Target, a bacterial DUF1330 domain-containing protein: MVEAPERGRRKPCHDPCRVSWIREEELMAAYLVFHNRIHDAQKMQEYVPEALETLKPYHPEVLIFDENSKVIEGNAQWPRTIVVKFDSRDAAMTWYNSPEYQKVLPLRLAATDGFAVLVDEFVPPAS

Starting design, a 79-residue minibinder: DKFDIAILAIQIYQIPKAIQMIKNLKQQQKENQQNHHHHNRQKQQQLQKQIEKLEKLLKKQIRLAKRQLQIVIKEAKAA

Backbone model:
Amino acid sequence: MVEAPERGRRKPCHDPCRVSWIREEELMAAYLVFHNRIHDAQKMQEYVPEALETLKPYHPEVLIFDENSKVIEGNAQWPRTIVVKFDSRDAAMTWYNSPEYQKVLPLRLAATDGFAVLVDEFVPPAS
Amino acid sequence: DKFDIAILAIQIYQIPKAIQMIKNLKQQQKENQQNHHHHNRQKQQQLQKQIEKLEKLLKKQIRLAKRQLQIVIKEAKAA
Repeated sequence: MVEAPERGRRKPCHDPCRVSWIREEELMAAYLVFHNRIHDAQKMQEYVPEALETLKPYHPEVLIFDENSKVIEGNAQWPRTIVVKFDSRDAAMTWYNSPEYQKVLPLRLAATDGFAVLVDEFVPPAS
Repeated sequence: DKFDIAILAIQIYQIPKAIQMIKNLKQQQKENQQNHHHHNRQKQQQLQKQIEKLEKLLKKQIRLAKRQLQIVIKEAKAA
């Protein structure tokens, strides 16, 4: 029995050295970060509404949708920055690999240059 | 629901872009038709096909935005 469980969290074990802490990291929020530049506006107009439709079952948070981001250092030419927060990295990849999204993904890949990364939420140690 | 509001905002943001793209293509079509030395029947047909495709897309975008607006309104009333 855990003497002092965090409210809203169920930690079956308080062994900090166990690899089982990977399960808590898998439950942490994850962010899909897109950096790109549109070179085919019509394909992007076709893509966006379809892509939004594929996101609905996942109900993520759209944190950033900036199509005029400013490069403040470096040589990158990615003025379009989109950040979408998912409940976990598994949820993000399940969406990305879903048949529904994969069907429309070629439109974005053909219409843009850039990249996307999946990153974990930073949870600092408690004081 | 923040996600439903974000969808609506993004859809609304796309509509003026599509309208401007259509306006630009119609201007090109008008210029091509009025240019005696550079009138190109194939270009005219290509522009017309592009315009028709974008007009269908715009109608779909407007329909989706209207549907999404109703979702957001319904959620606001339930709160």

All structures and outcomes here are computed predictions, not measurements.

## Trial 1

Q45K in the binder is predicted to make no difference. Neither glutamine nor lysine at this helix 2 position holds a steady contact with the target. Binder D1 stops packing against target H59, at no apparent cost. The starting sequence remains the working design.

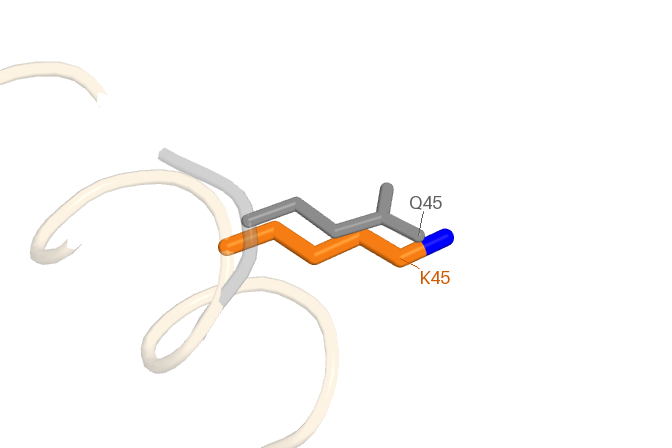
Q45K, with no target residue near enough to draw; close-ups show old side chains in gray, new ones in orange and target residues in blue. Each close-up shows one of several predicted models, with close polar atoms joined by dashes; the text goes by what most predictions agree on, which may be fewer bonds.

## Trial 2

When M21Y is applied, predicted binding weakens. On helix 1, methionine lies against target A41, Q42 and Q45, whereas tyrosine reaches only A41, and binder Q14 loses its hydrogen bond to target Q45. New polar contacts elsewhere do not compensate. A rigid aromatic ring probably fits this helical surface less well than an aliphatic chain. M21 stays.

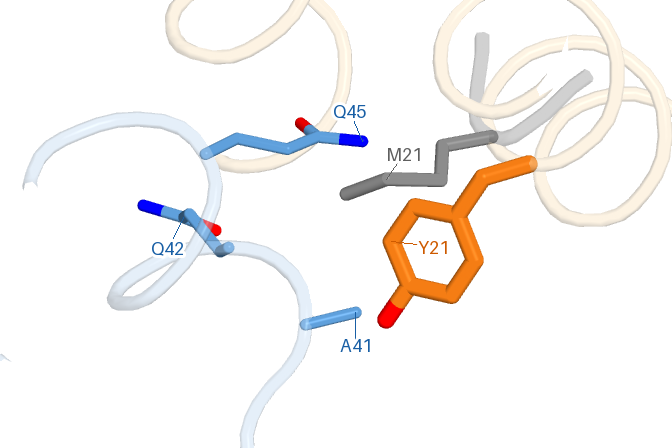
M21Y beside target A41, Q42 and Q45.

## Trial 3

K60Y/Q61N/Q68A, compared with the working design, is predicted to reduce affinity. On helix 2, Y60 trades a salt bridge with target E50 for a hydrogen bond and packing on target P49. The shorter N61 still bonds to target Q45, but no longer to its backbone, and A68 gives up a marginal contact with target K56. Losing the charge pair may matter, though no change is tested alone. The set is dropped.

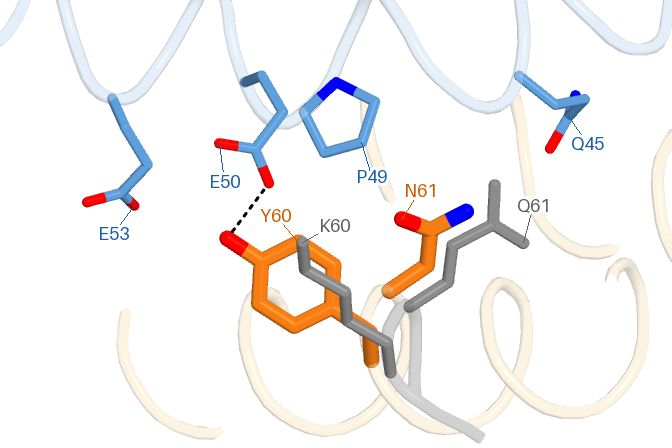
K60Y and Q61N with target Q45, P49, E50 and E53.

## Trial 4

In this model, A18T/R41Q/Q61M appears to leave the binder better at binding the target. On helix 1, T18 offers a hydroxyl that alanine lacks and hydrogen-bonds to target Q45, while the backbone of binder Q14 gains a bond to the same residue. M61 forfeits the glutamine's hydrogen bonds and only grazes target Q45 and P49. Position 41 has no steady contact either way.

Hydrogen bonding to target Q45 thus shifts toward helix 1, which may explain the gain, although credit belongs to the set. All three changes enter the working design.

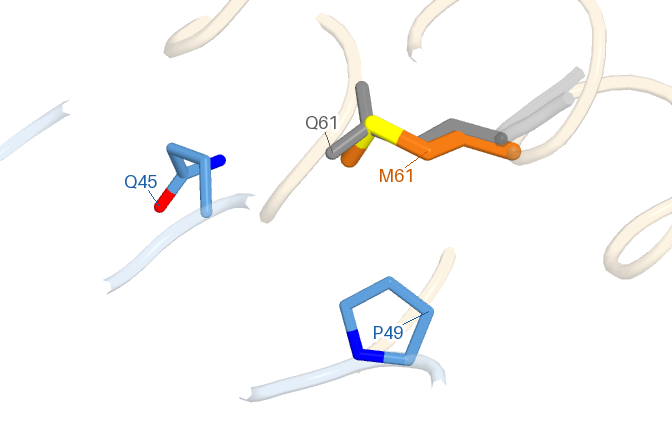
Q61M beside target Q45 and P49.

## Trial 5

Where K2Y/Q14V/L57Y is made, predicted affinity falls sharply, and no reliable bound structure emerges. In the working design, K2 pairs with target E61, Q14 bonds to target Q45 and packs on V48, and L57 rests on target Q45 and E46. Valine has no side-chain amide for hydrogen bonding, and the tyrosines remove a charge and add bulk. Any of these could contribute, and none is kept.

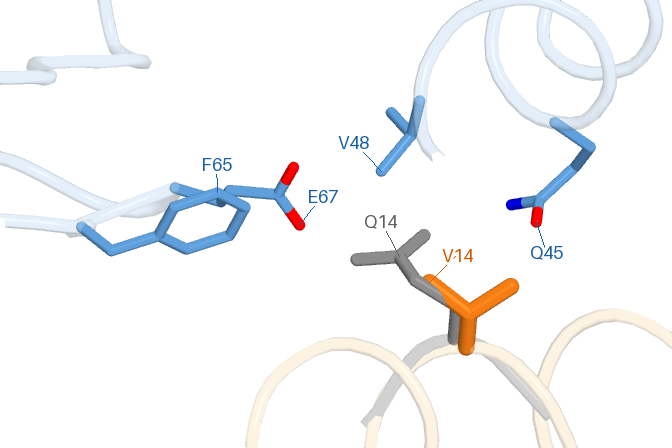
Q14V with target Q45, V48, F65 and E67.

## Trial 6

For I10E/Y13W/L57V, the prediction is much weaker binding, with no trustworthy placement on the target. I10, on helix 1, had packed against target L52 and F65, a nonpolar patch where a carboxylate is likely to be costly. Tryptophan also removes the hydroxyl of Y13, which had bonded to target E67, and valine shortens the side chain resting on target Q45 and E46. The working design stands.

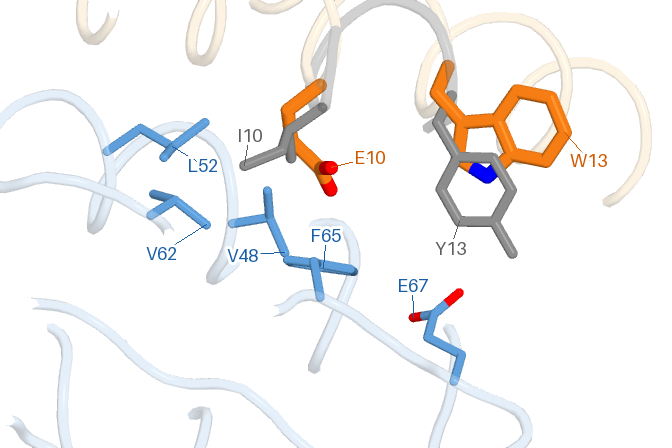
I10E and Y13W with target V48, L52, V62, F65 and E67.

## Trial 7

When I10P/L54D/K60S is applied, binding should weaken greatly, and the model finds no convincing complex. Proline may distort helix 1 where it meets target L52 and F65. Aspartate replaces a leucine packed on target Q42, and serine cannot form the salt bridge to target E50. These effects cannot be separated, and the set is discarded.

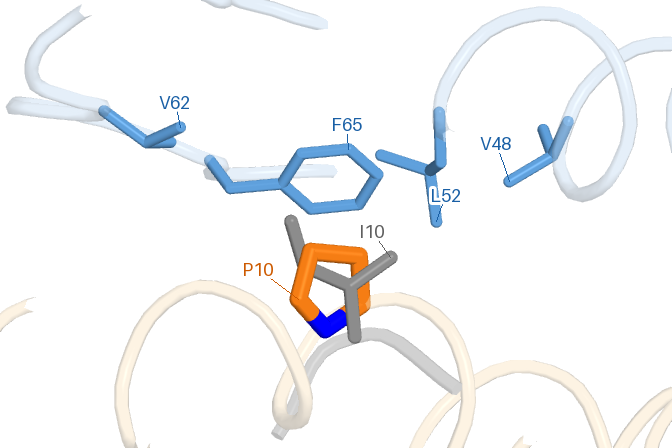
I10P, laid onto the earlier design's pose, with target V48, L52, V62 and F65.

## Trial 8

D4N, compared with the working design, is predicted to preserve affinity. Both side chains only brush target H59 from the start of helix 1, so the negative charge seems to contribute little. D4 is retained.

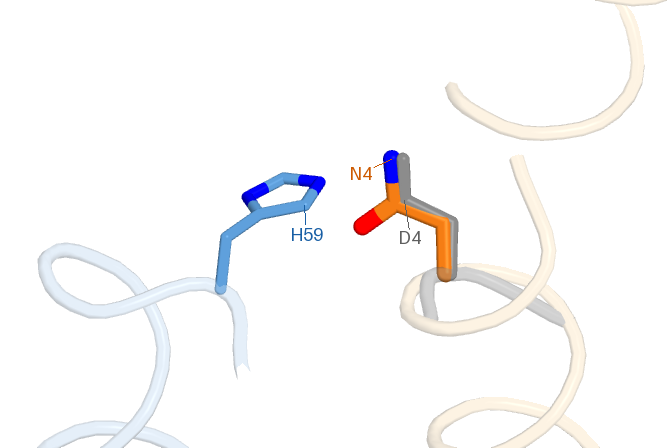
D4N beside target H59.

## Trial 9

In this model, M21L appears to improve binding. Leucine keeps the packing on target A41 and Q45 but not Q42, and binder K17 now also lies against target Q45. Tyrosine fared worse here, which suggests that the site prefers a compact aliphatic group. Leucine, being less flexible than methionine, may also lose less freedom on binding. M21L joins the working design.

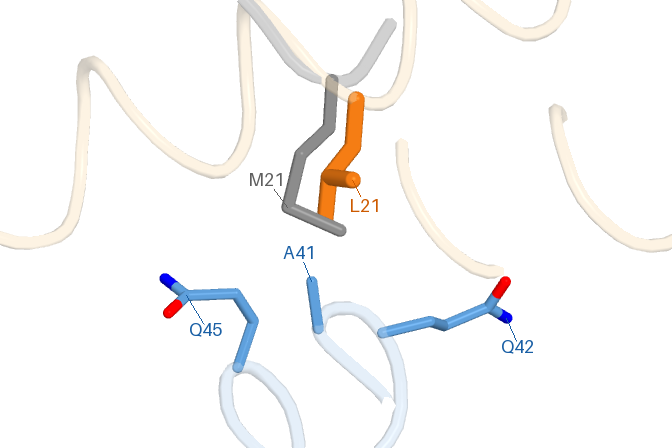
M21L with target A41, Q42 and Q45.

## Trial 10

Where Y13L is made, predicted affinity is preserved. Tyrosine packs on target F65 and E67 and hydrogen-bonds to E67, while leucine keeps only the F65 contact. Elsewhere, binder Q50 gains a bond to target Q42 and binder L21 leaves target Q45. Nonpolar contact with F65 may be enough at this position. Y13 remains.

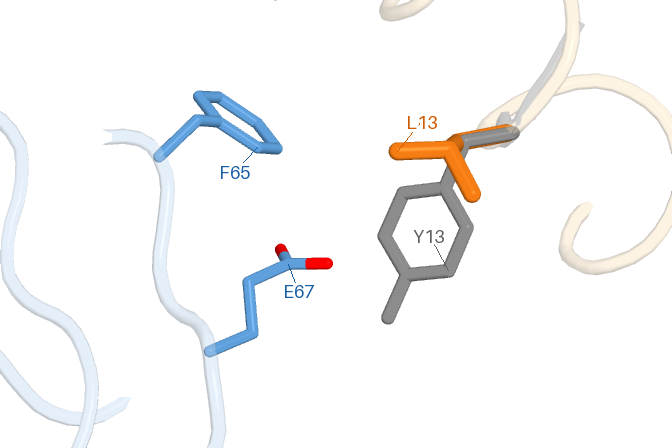
Y13L beside target F65 and E67.

## Trial 11

For L25I/Q50H/R67Q, the prediction is weaker binding. Position 25 has no steady contact in either form, and position 50 still only skims target Q42. On helix 2, R67 had formed a salt bridge with target E53, though close to the like charge of target K56; glutamine engages neither. Binder K17 also stops packing on target Q45. Either loss could contribute, and the set is not adopted.

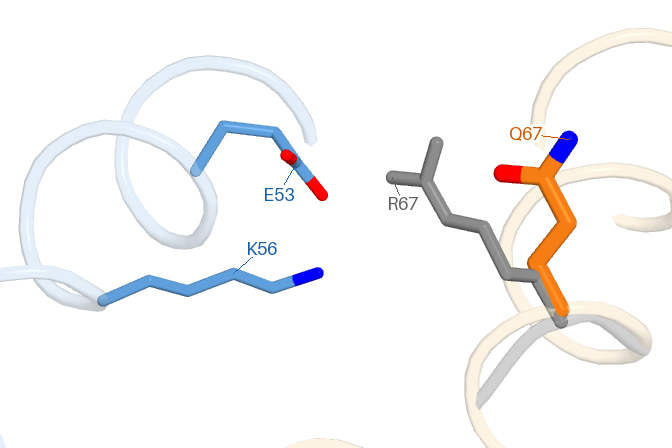
R67Q with target E53 and K56.

## Trial 12

When I10T/K17E/T18F is applied, predicted binding weakens severely, leaving no dependable bound structure. Threonine brings a hydroxyl to the nonpolar patch at target L52 and F65. E17 puts a negative charge where lysine had paired with target E67, and F18 cannot make the threonine's hydrogen bond to target Q45. Each is a plausible liability, and none is carried forward.

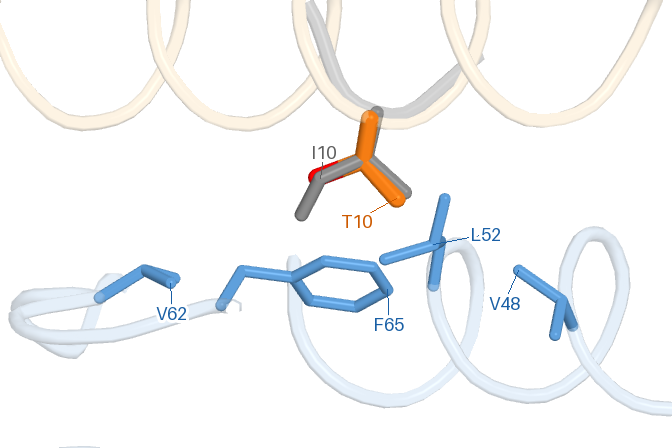
I10T, laid onto the earlier design's pose, with target V48, L52, V62 and F65.

## Trial 13

Q11K/Q50M/L54M, compared with the working design, is predicted to lower affinity. The glutamine at 11 had scarcely reached the target, whereas lysine packs on target L52 and pairs with E53, and both methionines pack on target Q42. However, K11 sits near the positive charge of target K56, and binder K17 loses its packing on target Q45. These costs may outweigh the added contacts. The set is dropped.

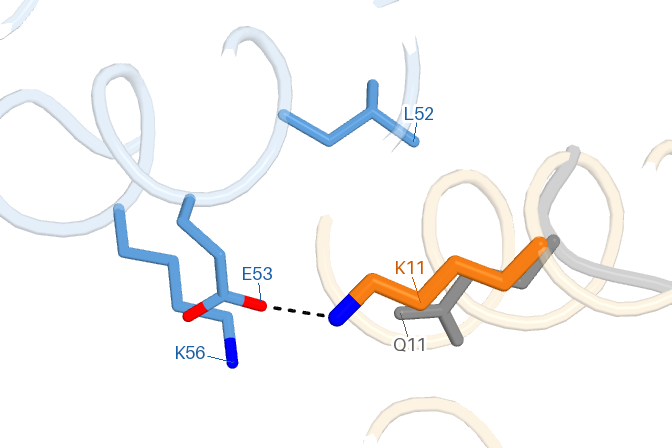
Q11K with target L52, E53 and K56.

## Trial 14

In this model, D1N/Q11M/Q14R appears to leave the binder worse at binding. N1 keeps the hydrogen bond to target H59, and M11 packs on target P49. R14 still bonds to target Q45, but leaves V48 and forms a salt bridge with target E67. Binder K17 loses its own bridge to E67, and both K17 and L21 stop packing on target Q45. Arginine may therefore displace an existing interaction rather than add one. The working design is unchanged.

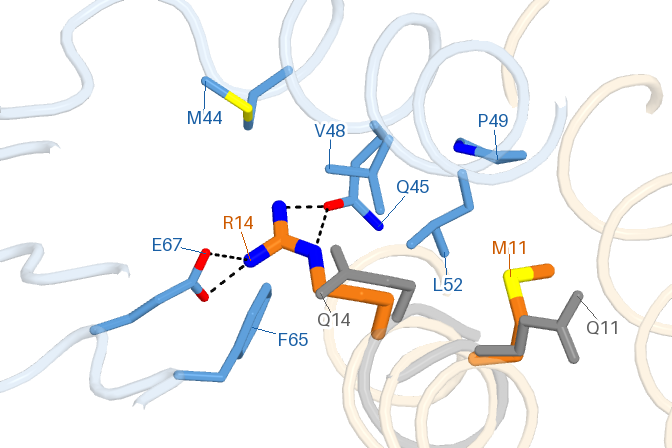
Q14R and Q11M with target M44, Q45, V48, P49, L52, F65 and E67.

## Trial 15

Where T18D/Q50E/R67H is made, predicted affinity slips. D18 loses the hydrogen bond to target Q45, as does the side chain of binder Q14, and binder K17 no longer packs there. E50 stays marginal at target Q42, and H67 loses the bridge to target E53. The loosened hold on Q45 is a plausible cause, as is extra negative charge facing a glutamate-rich surface. None of the changes is kept.

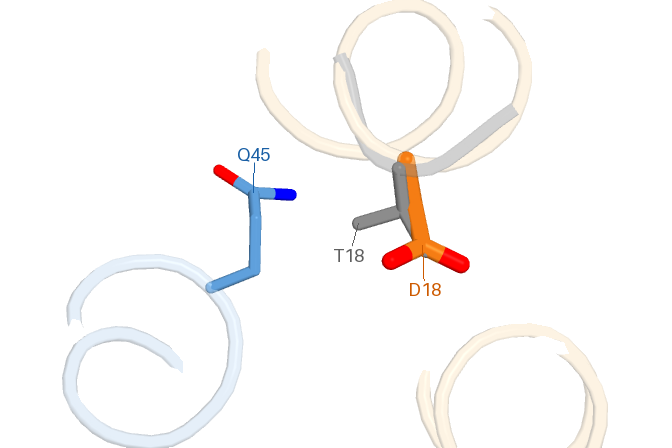
T18D beside target Q45.

## Trial 16

R67K is predicted to make no difference. Lysine holds no steady contact, giving up both the bridge to target E53 and the unfavorable approach to target K56. That bridge therefore seems dispensable and is unlikely by itself to explain trials 11 and 15, although positive charge could still help at a distance. R67 stays.

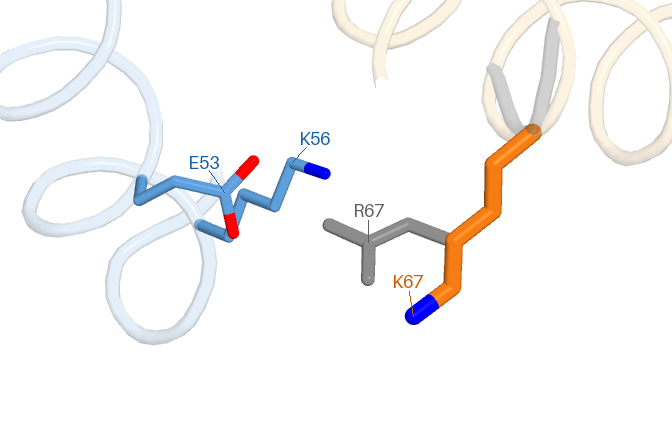
R67K with target E53 and K56.

## Trial 17

When binder Q42R is applied, predicted binding persists unchanged. Neither residue at this helix 2 position engages the target steadily. Binder L21 loses its packing on target Q45, without apparent penalty, as in trial 10. The change is not taken up.

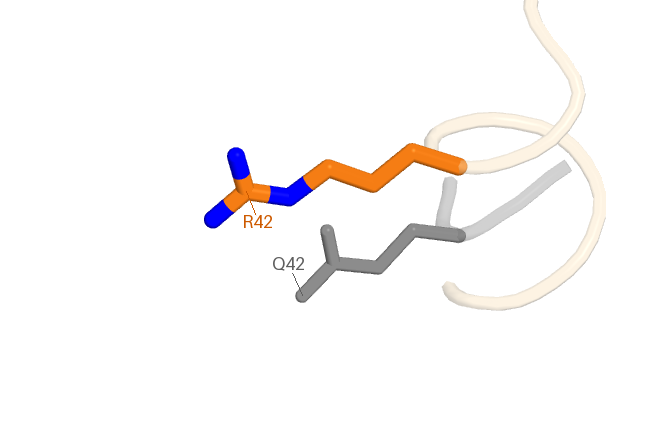
Q42R, with no target residue near enough to draw.

## Trial 18

L54F/L57F/L64R, compared with the working design, is predicted to reduce affinity greatly. F54 still packs on target Q42, F57 adds target P49 to its contacts with Q45 and E46, and the formerly peripheral position 64 gains a salt bridge to target E50. On helix 1, however, I7 shifts from target L52 to K56, Q14 loses its backbone bond to target Q45, and K17 stops packing there. Larger side chains on helix 2 may unseat helix 1. The set is discarded.

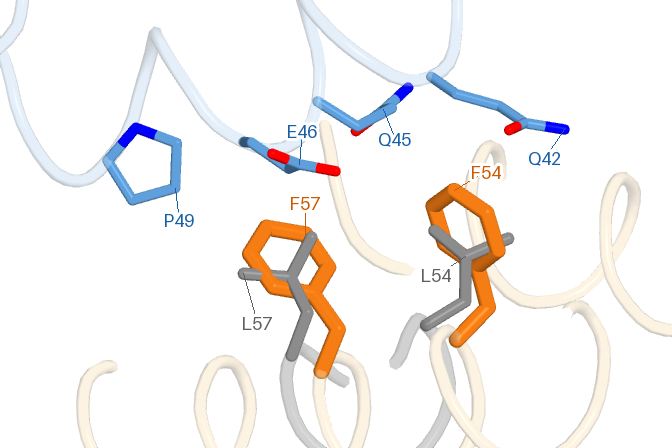
L57F and L54F with target Q42, Q45, E46 and P49.

## Trial 19

In this model, I10V/M61L/R67E appears to leave the binder far worse at binding. V10 still touches target L52 and F65, L61 packs on target P49, and E67 has no steady contact. The smaller valine may fill its site less well, and the glutamate may be repelled by target E53, but the contacts do not explain so large a drop. These changes are not kept.

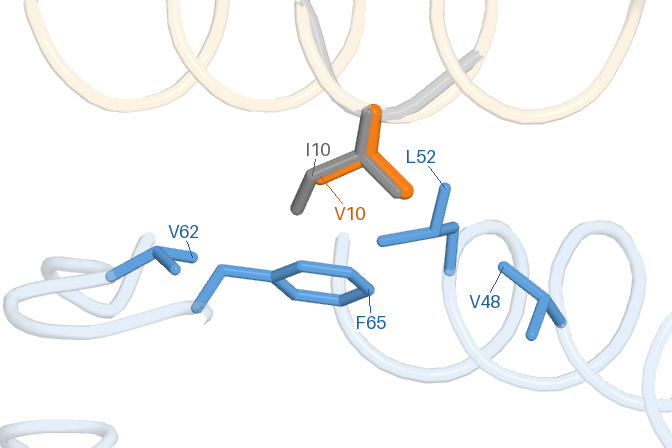
I10V with target V48, L52, V62 and F65.

## Final design and target preferences

The best design overall carries A18T/M21L/R41Q/Q61M. It has a confidently modelled interface and is predicted to bind better than the starting design.

Final sequence: DKFDIAILAIQIYQIPKTIQLIKNLKQQQKENQQNHHHHNQQKQQQLQKQIEKLEKLLKKMIRLAKRQLQIVIKEAKAA

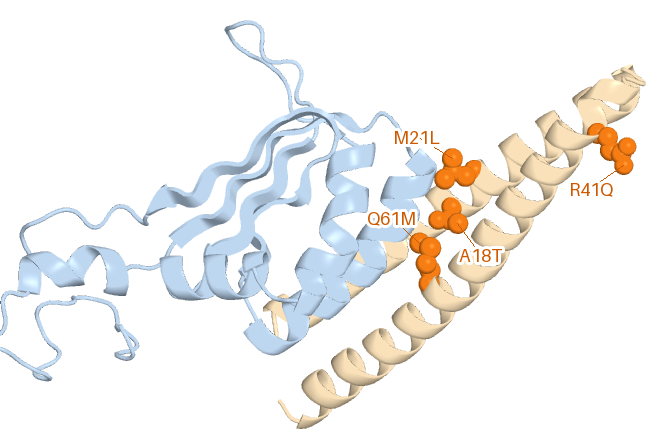
The final complex, with the target in pale blue, the binder in pale orange and side chains that differ from the start as orange spheres.

The predictions favor a nonpolar stripe along binder helix 1. F3 covers target L55, K56, H59 and P60, A6 meets target V62, and I7 and I10 pack on target L52, with I10 also reaching F65. Every variant replacing I10 fares far worse, though always alongside other changes. Position 13, also against target F65, accepts tyrosine or leucine.

Around target Q45, the predictions favor neutral hydrogen-bonding side chains at binder positions 14 and 18, a lysine at 17 that also pairs with target E67, and leucine at 21 over methionine or tyrosine. On helix 2, the best design keeps leucines at 54 and 57 against target Q42, Q45 and E46, and lysines at 53 and 60 opposite target E46 and E50. Binder positions 4, 42 and 45 tolerate the polar substitutions tried, and 67 accepts arginine or lysine.

The predictions disfavor an aromatic ring at 21. With less certainty, since these changes come in sets, they also disfavor polar, smaller or helix-breaking residues at 10, aromatics at 54 and 57, and acidic residues at 17, 18 and 67. Added contacts do not appear to pay when they loosen helix 1 around target Q45.